# A minibinder for a Nocardioides AMIN-like protein

The target was the AMIN-like domain-containing (lipo)protein from Nocardioides.

Target sequence: MTAGCALLLLAGCGADRGREPAAGDRGTPAQSSEQEDGPSTSSAEQSGPWDLVLTDVRLSRRRGGERIVLELDGTGVPGWSVAYTDVAVLDGSGETLDLRGDVVLDIYASGTVAPGAEGYRGGRRVVPAGAGRVTDLHVVGTFEGHTQVLAGIAGGQVPFRVRALGDPTRLVVDLGVDTTSP

Starting binder: SVREYYEEEIRRLGFNAYVHRLEDGSYYVKVHRPFRGVFLVFTVRVKNEREIDEFIEFLRRLVA

Backbone model:
């Protein structure tokens, strides 16, 4: 499995045919990325230039769910690795963070580089007002090509869906989206 | 320390590594490695150091 996985990456690394999406508008779903989800995980490959800079993180609440948006500047297409985890561990320092909530959603955007001194303009912590499943949101930062955001989730794991959108480039995590069908 | 020892062993394989001993004596291990547009992230909760060693062997074979 592991050797096959590594060989699969290398053997398919070139212009893998099953991973070549229709080019152009990447504001809609990253093609094959939507099929790599597990019950409580989601991942997708990064493509294009490795030049994305996180500029802001936002949380919005609406009927039926909540949306976390990572706003990105650059020309690449972000990849991601998003999963529930038991411990909020900060990349870089390795320290743990005590997030409000009962479970932790660990959000990684790949294809990123650290922002310059004025690149990131958002807050480091987003504390939502009112009722909701996202009870704490911490922007950890960029380390070695990936950017980490940690979310505290009240009441246990909630279904989520991840998409890469363009114009502007964004990584969007929708929580509480109902799977109307399997 | 146990943390430093295992983090260093895993880093020698090319991963960023974070090892924490939990209050119940088990271990939380998170590793990740960027690789040509793929960001590999593994998190495991293991009962003891023997299982950490088994996880390290898995990682070693992955990068071999």
């Amino acid at each position: 499995m592991t050797a096959g996985c590594a060989l699969l990456l290398l053997a398919g690394c070139g212009a893998d045919r099953g991973r070549e999406p229709a080019a152009g508008d990447r504001g809609t779903p990253a093609q094959s990325s939507e099929q790599e989800d597990g019950p409580s995980t989601s991942s997708a490959e990064q493509s294009g230039p490795w030049d994305l800079v996180l500029t802001d993180v936002r949380l919005s609440r609406r009927r039926g769910g909540e949306r976390i948006v990572l706003e990105l500047d650059g020309t690449g297409v972000p990849g991601w690795s998003v999963a529930y985890t038991d411990v909020a561990v900060l990349d870089g320092s390795g320290e743990t963070l005590d997030l409000r909530g009962d479970v932790v959603l660990d959000i990684y955007a790949s294809g990123t580089v650290a922002p310059g001194a004025e690149g990131y303009r958002g807050g480091r912590r987003v504390v939502p007002a009112g009722a909701g499943r996202v009870t704490d949101l911490h922007v950890v930062g960029t380390f070695e090509g990936h950017t980490q955001v940690l979310a505290g989730i009240a009441g246990g794991q909630v279904p989520f869906r991840v998409r890469a959108l363009g114009d502007p480039t964004r990584l969007v995590v929708d929580l509480g989206v109902d799977t109307t069908s399997p | 320390s146990v943390r430093e020892y295992y983090e260093e062993e895993i880093r020698r394989l090319g991963f960023n590594a974070y090892v924490h001993r939990l209050e119940d004596g088990s271990y939380y291990v998170k590793v990740h490695r960027p690789f040509r547009g793929v960001f590999l992230v593994f998190t495991v909760r293991v009962k003891n150091e023997r299982e950490i060693d088994e996880f390290i062997e898995f990682l070693r074979r992955l990068v071999a």

All structures and binding effects here were computed, and only experiments could confirm them.

## The binder's strands and second helix

What Lys30Arg and Leu62Phe did together was reduce predicted binding relative to the reference, meaning the best design so far, here the starting binder. Lys30, on the binder's second strand, had formed salt bridges with target Asp91 and Asp106 and a hydrogen bond with target Tyr108. It had also rested against target Val89 and hydrogen-bonded to its backbone. Binder Leu62, in the second helix, had made no consistent contact with the target.

The variant could not be placed on the target with confidence. Arginine keeps the positive charge, but its broad, flat tip may have fitted poorly where lysine's compact amino group had sat. The helix change could also have been responsible, and neither was kept.

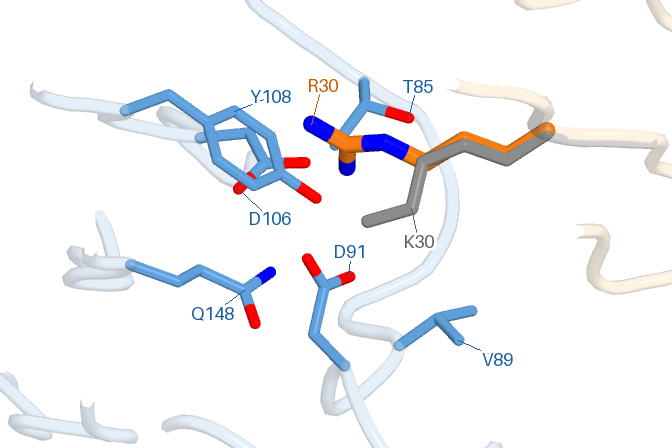
Lys30Arg overlaid on the earlier pose, with the old side chain in gray, the new one in orange and target residues, including Val89, Asp91, Asp106 and Tyr108, in blue. The close-ups each come from a single predicted structure, whose polar contacts are dashed; only those that persist from model to model count as bonds in the text.

If tested, a design with His20Gln and Phe58Tyr was expected to come out behind the reference. On the binder's first strand, His20 had hydrogen-bonded to the backbone of target Gly94 and leaned on target Thr96, while binder Phe58, in the second helix, had no regular partner on the target. No reliable complex emerged. Glutamine can form hydrogen bonds but may have been a poor substitute for the ring's shape, although its effect could not be separated from that of Phe58Tyr. Both changes were dropped.

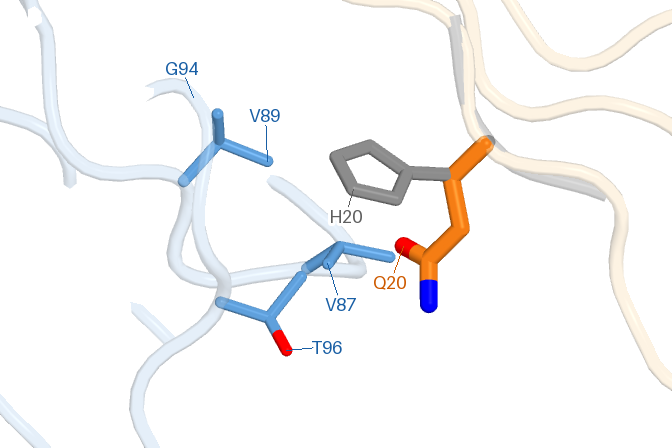
His20Gln overlaid on the earlier pose, near target Val87, Val89, Gly94 and Thr96.

Against the target, the Leu22Tyr variant was predicted to perform worse than the reference. Leu22, also on the binder's first strand, had only grazed target Val87, and with tyrosine there the binder's placement became uncertain. Such a light contact did not explain the loss, though the larger ring may have been hard to accommodate. Leucine stayed.

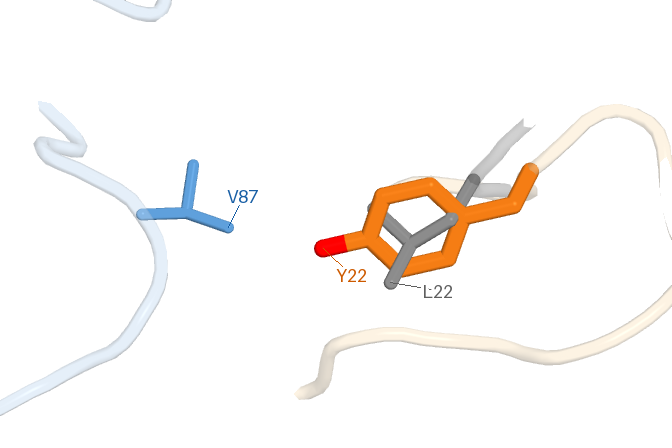
Leu22Tyr overlaid on the earlier pose, beside target Val87.

Lys30Gly was evaluated next, and this binder was computed to bind far more weakly than the reference. Glycine has no side chain to reach target Asp91, Asp106, Tyr108 or Val89, and the model found no convincing bound arrangement. Because the change came alone, it showed directly that position 30 mattered to the prediction. The likely cost was the lost charge pairing and hydrogen bonding, perhaps compounded by glycine's tendency to loosen a strand. The change was discarded.

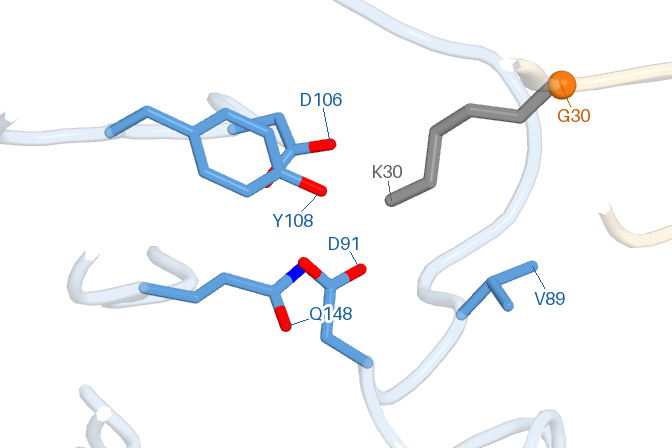
Lys30Gly overlaid on the earlier pose, among target Val89, Asp91, Asp106, Tyr108 and Gln148.

As long as Arg45Leu and Leu62Pro were both included, the binder was expected to underperform the reference. Arg45, on the binder's third strand, had just brushed target Asp86, and binder Leu62 had no lasting contact to lose. The variant's position on the target was unresolved. Leucine removed a positive charge near an acidic residue, while proline, which lacks a backbone amide hydrogen, may have disturbed the helix. Either could have accounted for the result, and neither was carried forward.

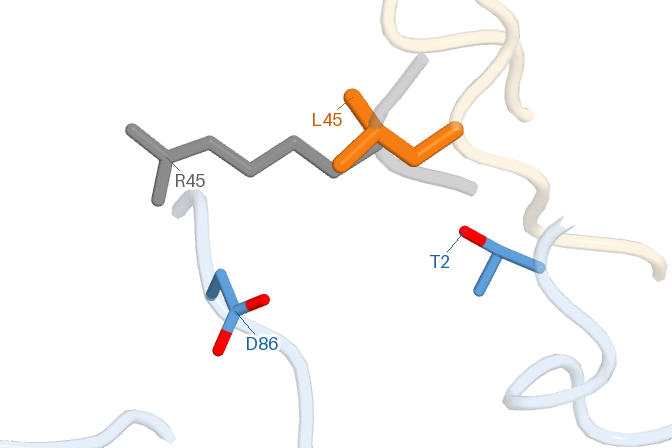
Arg45Leu, shown with target Thr2 and Asp86.

## The loop and its flanking strands

Phe35Trp basically left predicted binding as it was. At the end of the binder's second strand, neither phenylalanine nor tryptophan held a steady contact with the target, although the pose shifted. A larger aromatic ring generally helps when it has a surface to lie against, and this one apparently found none. The reference kept Phe35.

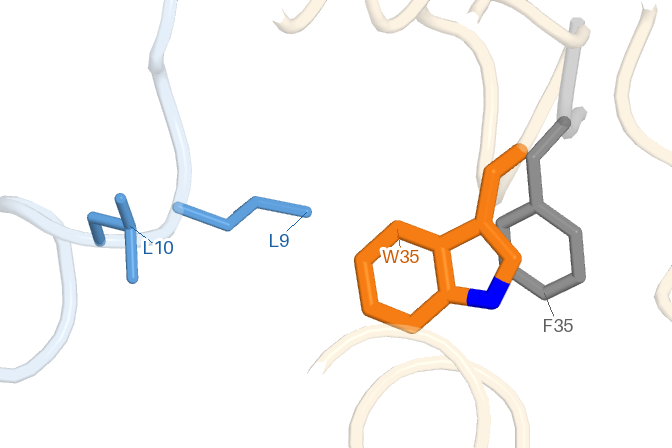
Phe35Trp, shown with target Leu9 and Leu10.

Put to a test, Gly37Ala would be expected to finish about level with the reference. In the binder loop between the second and third strands, Gly37 had made only glancing contact with target Glu45 and Gln46, whereas Ala37 formed a backbone-to-backbone hydrogen bond with Gln46. As the pose moved, binder Pro34 and Phe35 settled against target Glu144, and Phe35 added a hydrogen bond between their backbones.

Meanwhile, binder Lys30 lost its bond to the backbone of target Val89, and binder His32 stopped packing against target Tyr108. The gains and losses may have cancelled, and the change was not adopted.

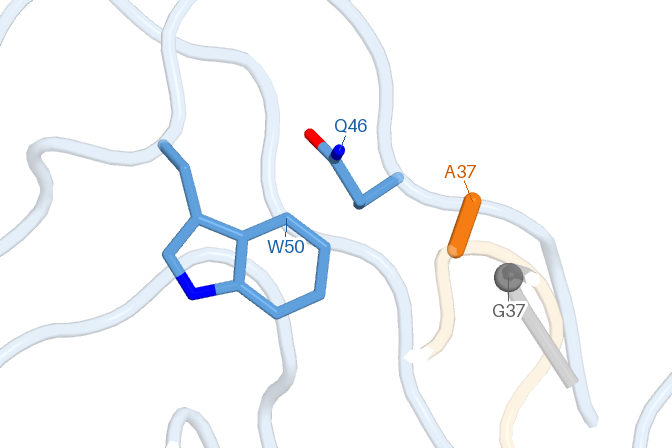
Gly37Ala, shown with target Gln46 and Trp50.

The variant carrying Lys30Glu and Val41Ala performed far worse than the reference in the prediction. Glutamate put a negative charge where lysine had paired with target Asp91 and Asp106, and alanine shortened a side chain on the binder's third strand that had lain against target Tyr108. No trustworthy pose was found. Charge repulsion was a plausible cause, but lost packing could have contributed too. Both changes were set aside.

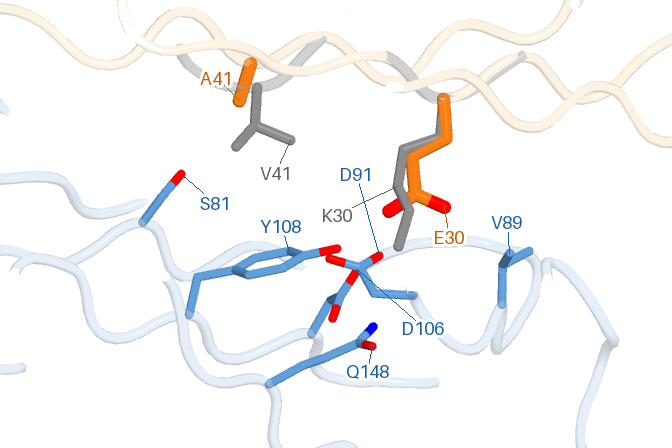
Lys30Glu and Val41Ala overlaid on the earlier pose, with target Ser81, Val89, Asp91, Asp106 and Tyr108.

On evaluation, Gly37His gave a binder predicted to bind about as strongly as the reference. Like glycine, histidine merely skimmed target Glu45 and Gln46. In the shifted pose, binder Asn16 gained packing against target Phe143, while binder His32 lost its packing against target Tyr108. The loop seemed to tolerate a larger residue without profiting from this one, so the starting binder remained the reference.

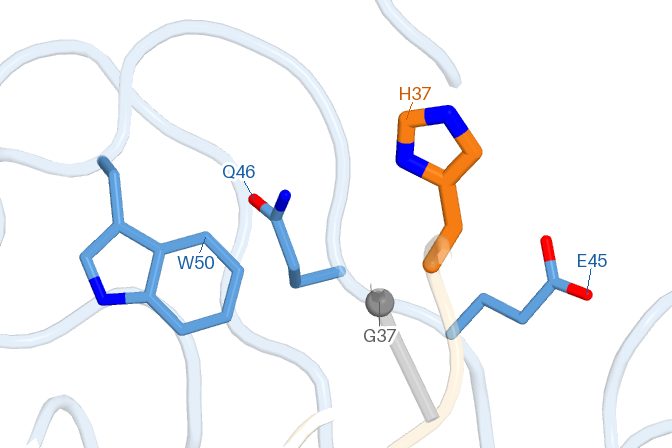
Gly37His, shown with target Glu45, Gln46 and Trp50.

## The surface facing target Thr85 and its neighbours

With Tyr28His included, the binder was predicted to outbind the reference. Tyr28, on the binder's second strand, had hydrogen-bonded to target Thr85 and packed against target Val87 and Val89. Histidine kept the Thr85 bond and the Val87 contact but gave up Val89, and the pose shifted. The contacts alone did not explain the gain, though a smaller ring may have let the surfaces sit together more comfortably. This design became the reference.

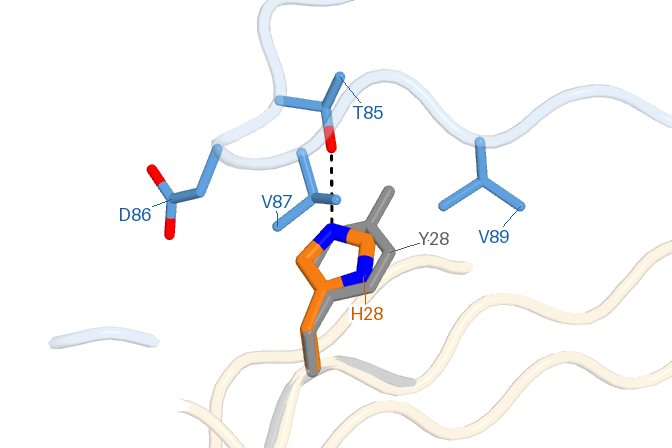
Tyr28His, with the earlier binder overlaid on the new pose, near target Thr85, Asp86, Val87 and Val89.

What Thr43Gln did, on top of that, was greatly boost predicted binding. On the binder's third strand, Thr43 had scarcely reached target Ala6 and Thr85. In the adjusted pose, Gln43 packed against Thr85 and hydrogen-bonded to both it and target Asp106. Glutamine is longer than threonine and ends in an amide that can donate and accept hydrogen bonds, so it probably spanned a gap the shorter residue could not. The new reference carried both His28 and Gln43.

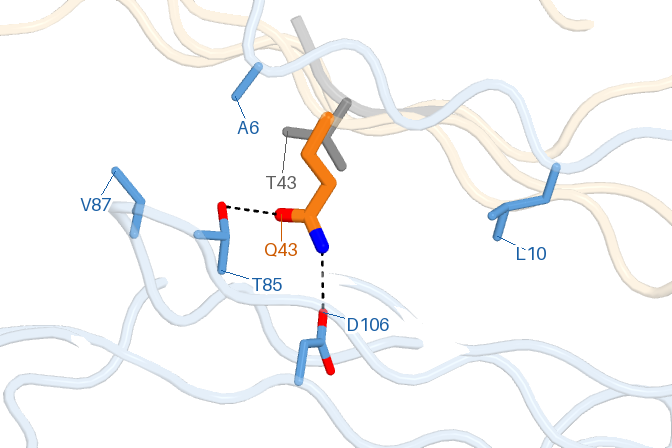
Thr43Gln, shown with target Ala6, Leu10, Thr85, Val87 and Asp106.

If Tyr18Phe and His28Gln were tested together, the prediction was that they would come out far behind the reference. Tyr18, on the binder's first strand, had lain across target Val89, Asp91 and Gly94 and hydrogen-bonded to the backbone of target Gly92. Binder His28 had by then retained only its packing against target Val87.

The variant had no dependable bound structure. Phenylalanine lacks tyrosine's hydrogen-bonding hydroxyl, and glutamine replaced the ring at position 28 with a flexible chain. Either loss might have mattered, and both changes were rejected.

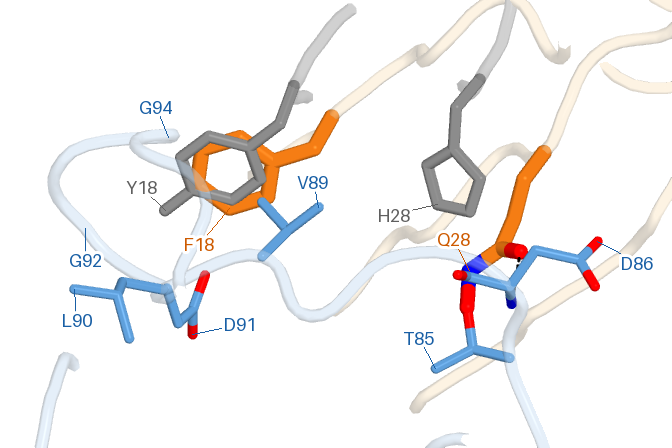
Tyr18Phe and His28Gln, shown with target Thr85, Val89, Asp91, Gly92 and Gly94.

## Along the hairpin of the second and third strands

Against the target, the Val38Tyr variant was modelled as performing better than the reference. At the start of the binder's third strand, Val38 had only lightly touched target Glu45. With a shift in pose, Tyr38 packed against target Glu34, Ala44 and Glu45 and hydrogen-bonded to Glu34, while binder Gly37 gained a backbone-to-backbone bond with target Gln46. A broad ring with a polar tip probably suited this largely polar patch better than a short hydrophobic side chain. Tyr38 joined the reference.

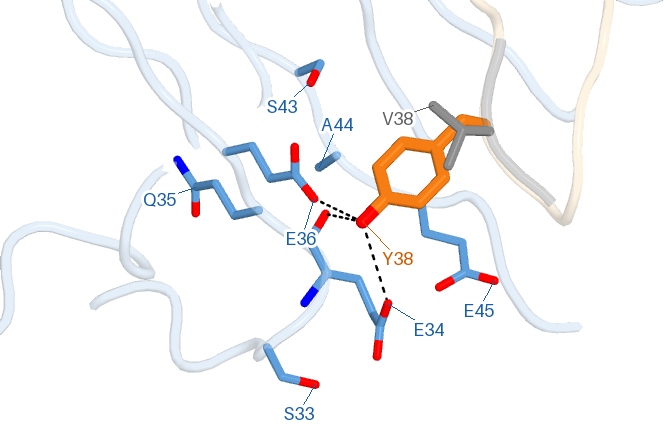
Val38Tyr, shown with target Glu34, Ser43, Ala44, Glu45 and nearby residues.

Pro34Phe and Gly37Gln were evaluated together, and this binder was predicted to bind more strongly than the reference. Pro34, on the binder's second strand, had lacked a stable contact, whereas Phe34 nestled against target Trp50, Ser110 and Gly145. Binder Gln37 kept the backbone bond with target Gln46 and added packing against it.

The pose moved again. Binder His32 packed against target Tyr108, and binder Tyr38 gained packing and a hydrogen bond with target Ser43. Binder Asn16 lost its hydrogen bond to target Glu144, and binder Lys30 its packing against Tyr108. Placing an aromatic ring beside Trp50 was a plausible source of the gain, but neither change was tried alone. Both were carried forward.

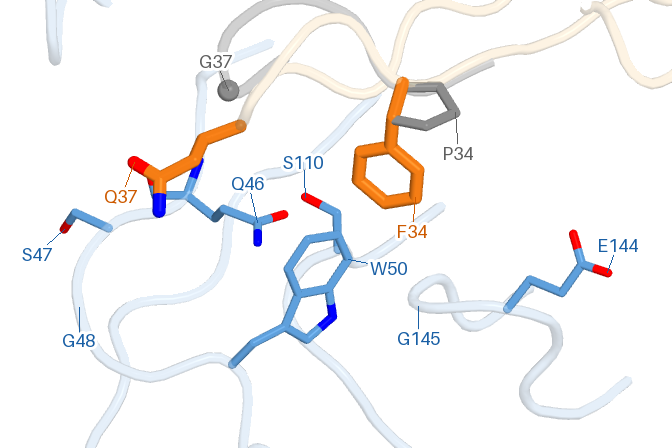
Pro34Phe and Gly37Gln, with the earlier binder overlaid on the new pose, near target Gln46, Trp50, Ser110 and Gly145.

As long as it carried Lys30Ile, the binder was expected to fall far short of the reference. Lys30 had still been making its salt bridges with target Asp91 and Asp106, along with hydrogen bonds to target Tyr108 and the Val89 backbone. Isoleucine can supply none of these, and the variant could not be positioned reliably. Since isoleucine is well suited to strands, the result suggested that the missing charged tip mattered more than strand stability. Lysine was retained.

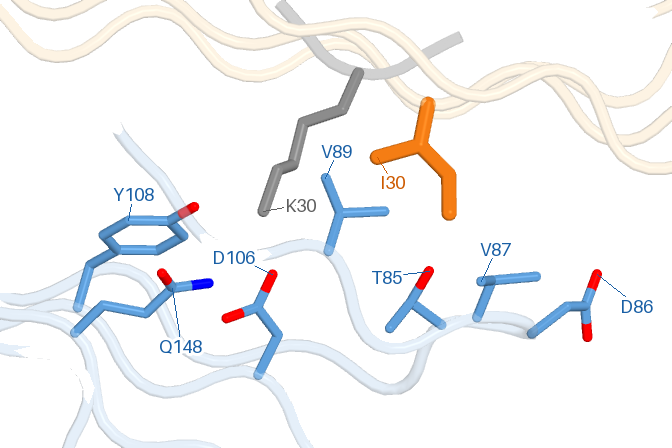
Lys30Ile, shown with target Thr85, Val87, Val89, Asp106 and Tyr108.

## The interface as a whole

The best design combined Tyr28His, Pro34Phe, Gly37Gln, Val38Tyr and Thr43Gln. It was predicted to bind far better than the starting binder, and its interface was modelled with confidence.

Final binder: SVREYYEEEIRRLGFNAYVHRLEDGSYHVKVHRFFRQYFLVFQVRVKNEREIDEFIEFLRRLVA

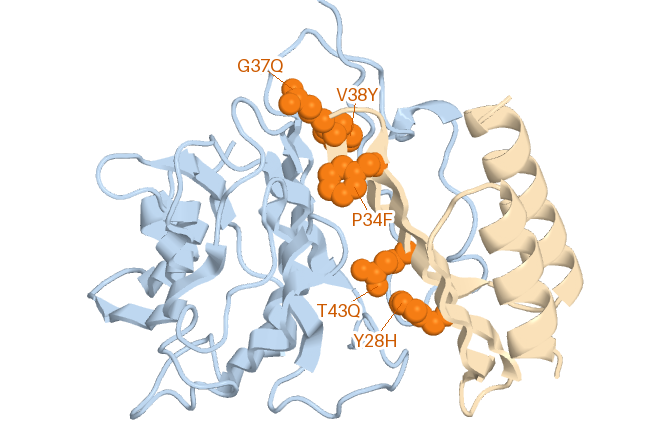
The whole final complex, with the target in pale blue, the binder in pale orange and side chains that differ from the start as orange spheres.

The predictions favored a binder built around lysine at position 30, paired with target Asp91 and Asp106, and a long polar glutamine at 43, reaching target Thr85 and Asp106. They preferred histidine to tyrosine at binder position 28, and tyrosine to valine at 38. They also favored phenylalanine at 34, beside target Trp50, together with glutamine at 37. Around these, binder Tyr18 and His20 offered hydrogen-bonding rings to the target loop from Val89 to Thr96, while binder His32, Phe39 and Val41 packed around target Tyr108, though none of these supporting residues was changed on its own.

The predictions argued most clearly against replacing binder Lys30, and also against tyrosine at 22. Paired changes that removed the Tyr18 hydroxyl or the rings at 20 and 28, shortened Val41, neutralized Arg45 or altered the second helix were disfavored too, with individual blame unresolved. Extra bulk that found no new partner, as with tryptophan at 35 or histidine at 37, brought no predicted benefit.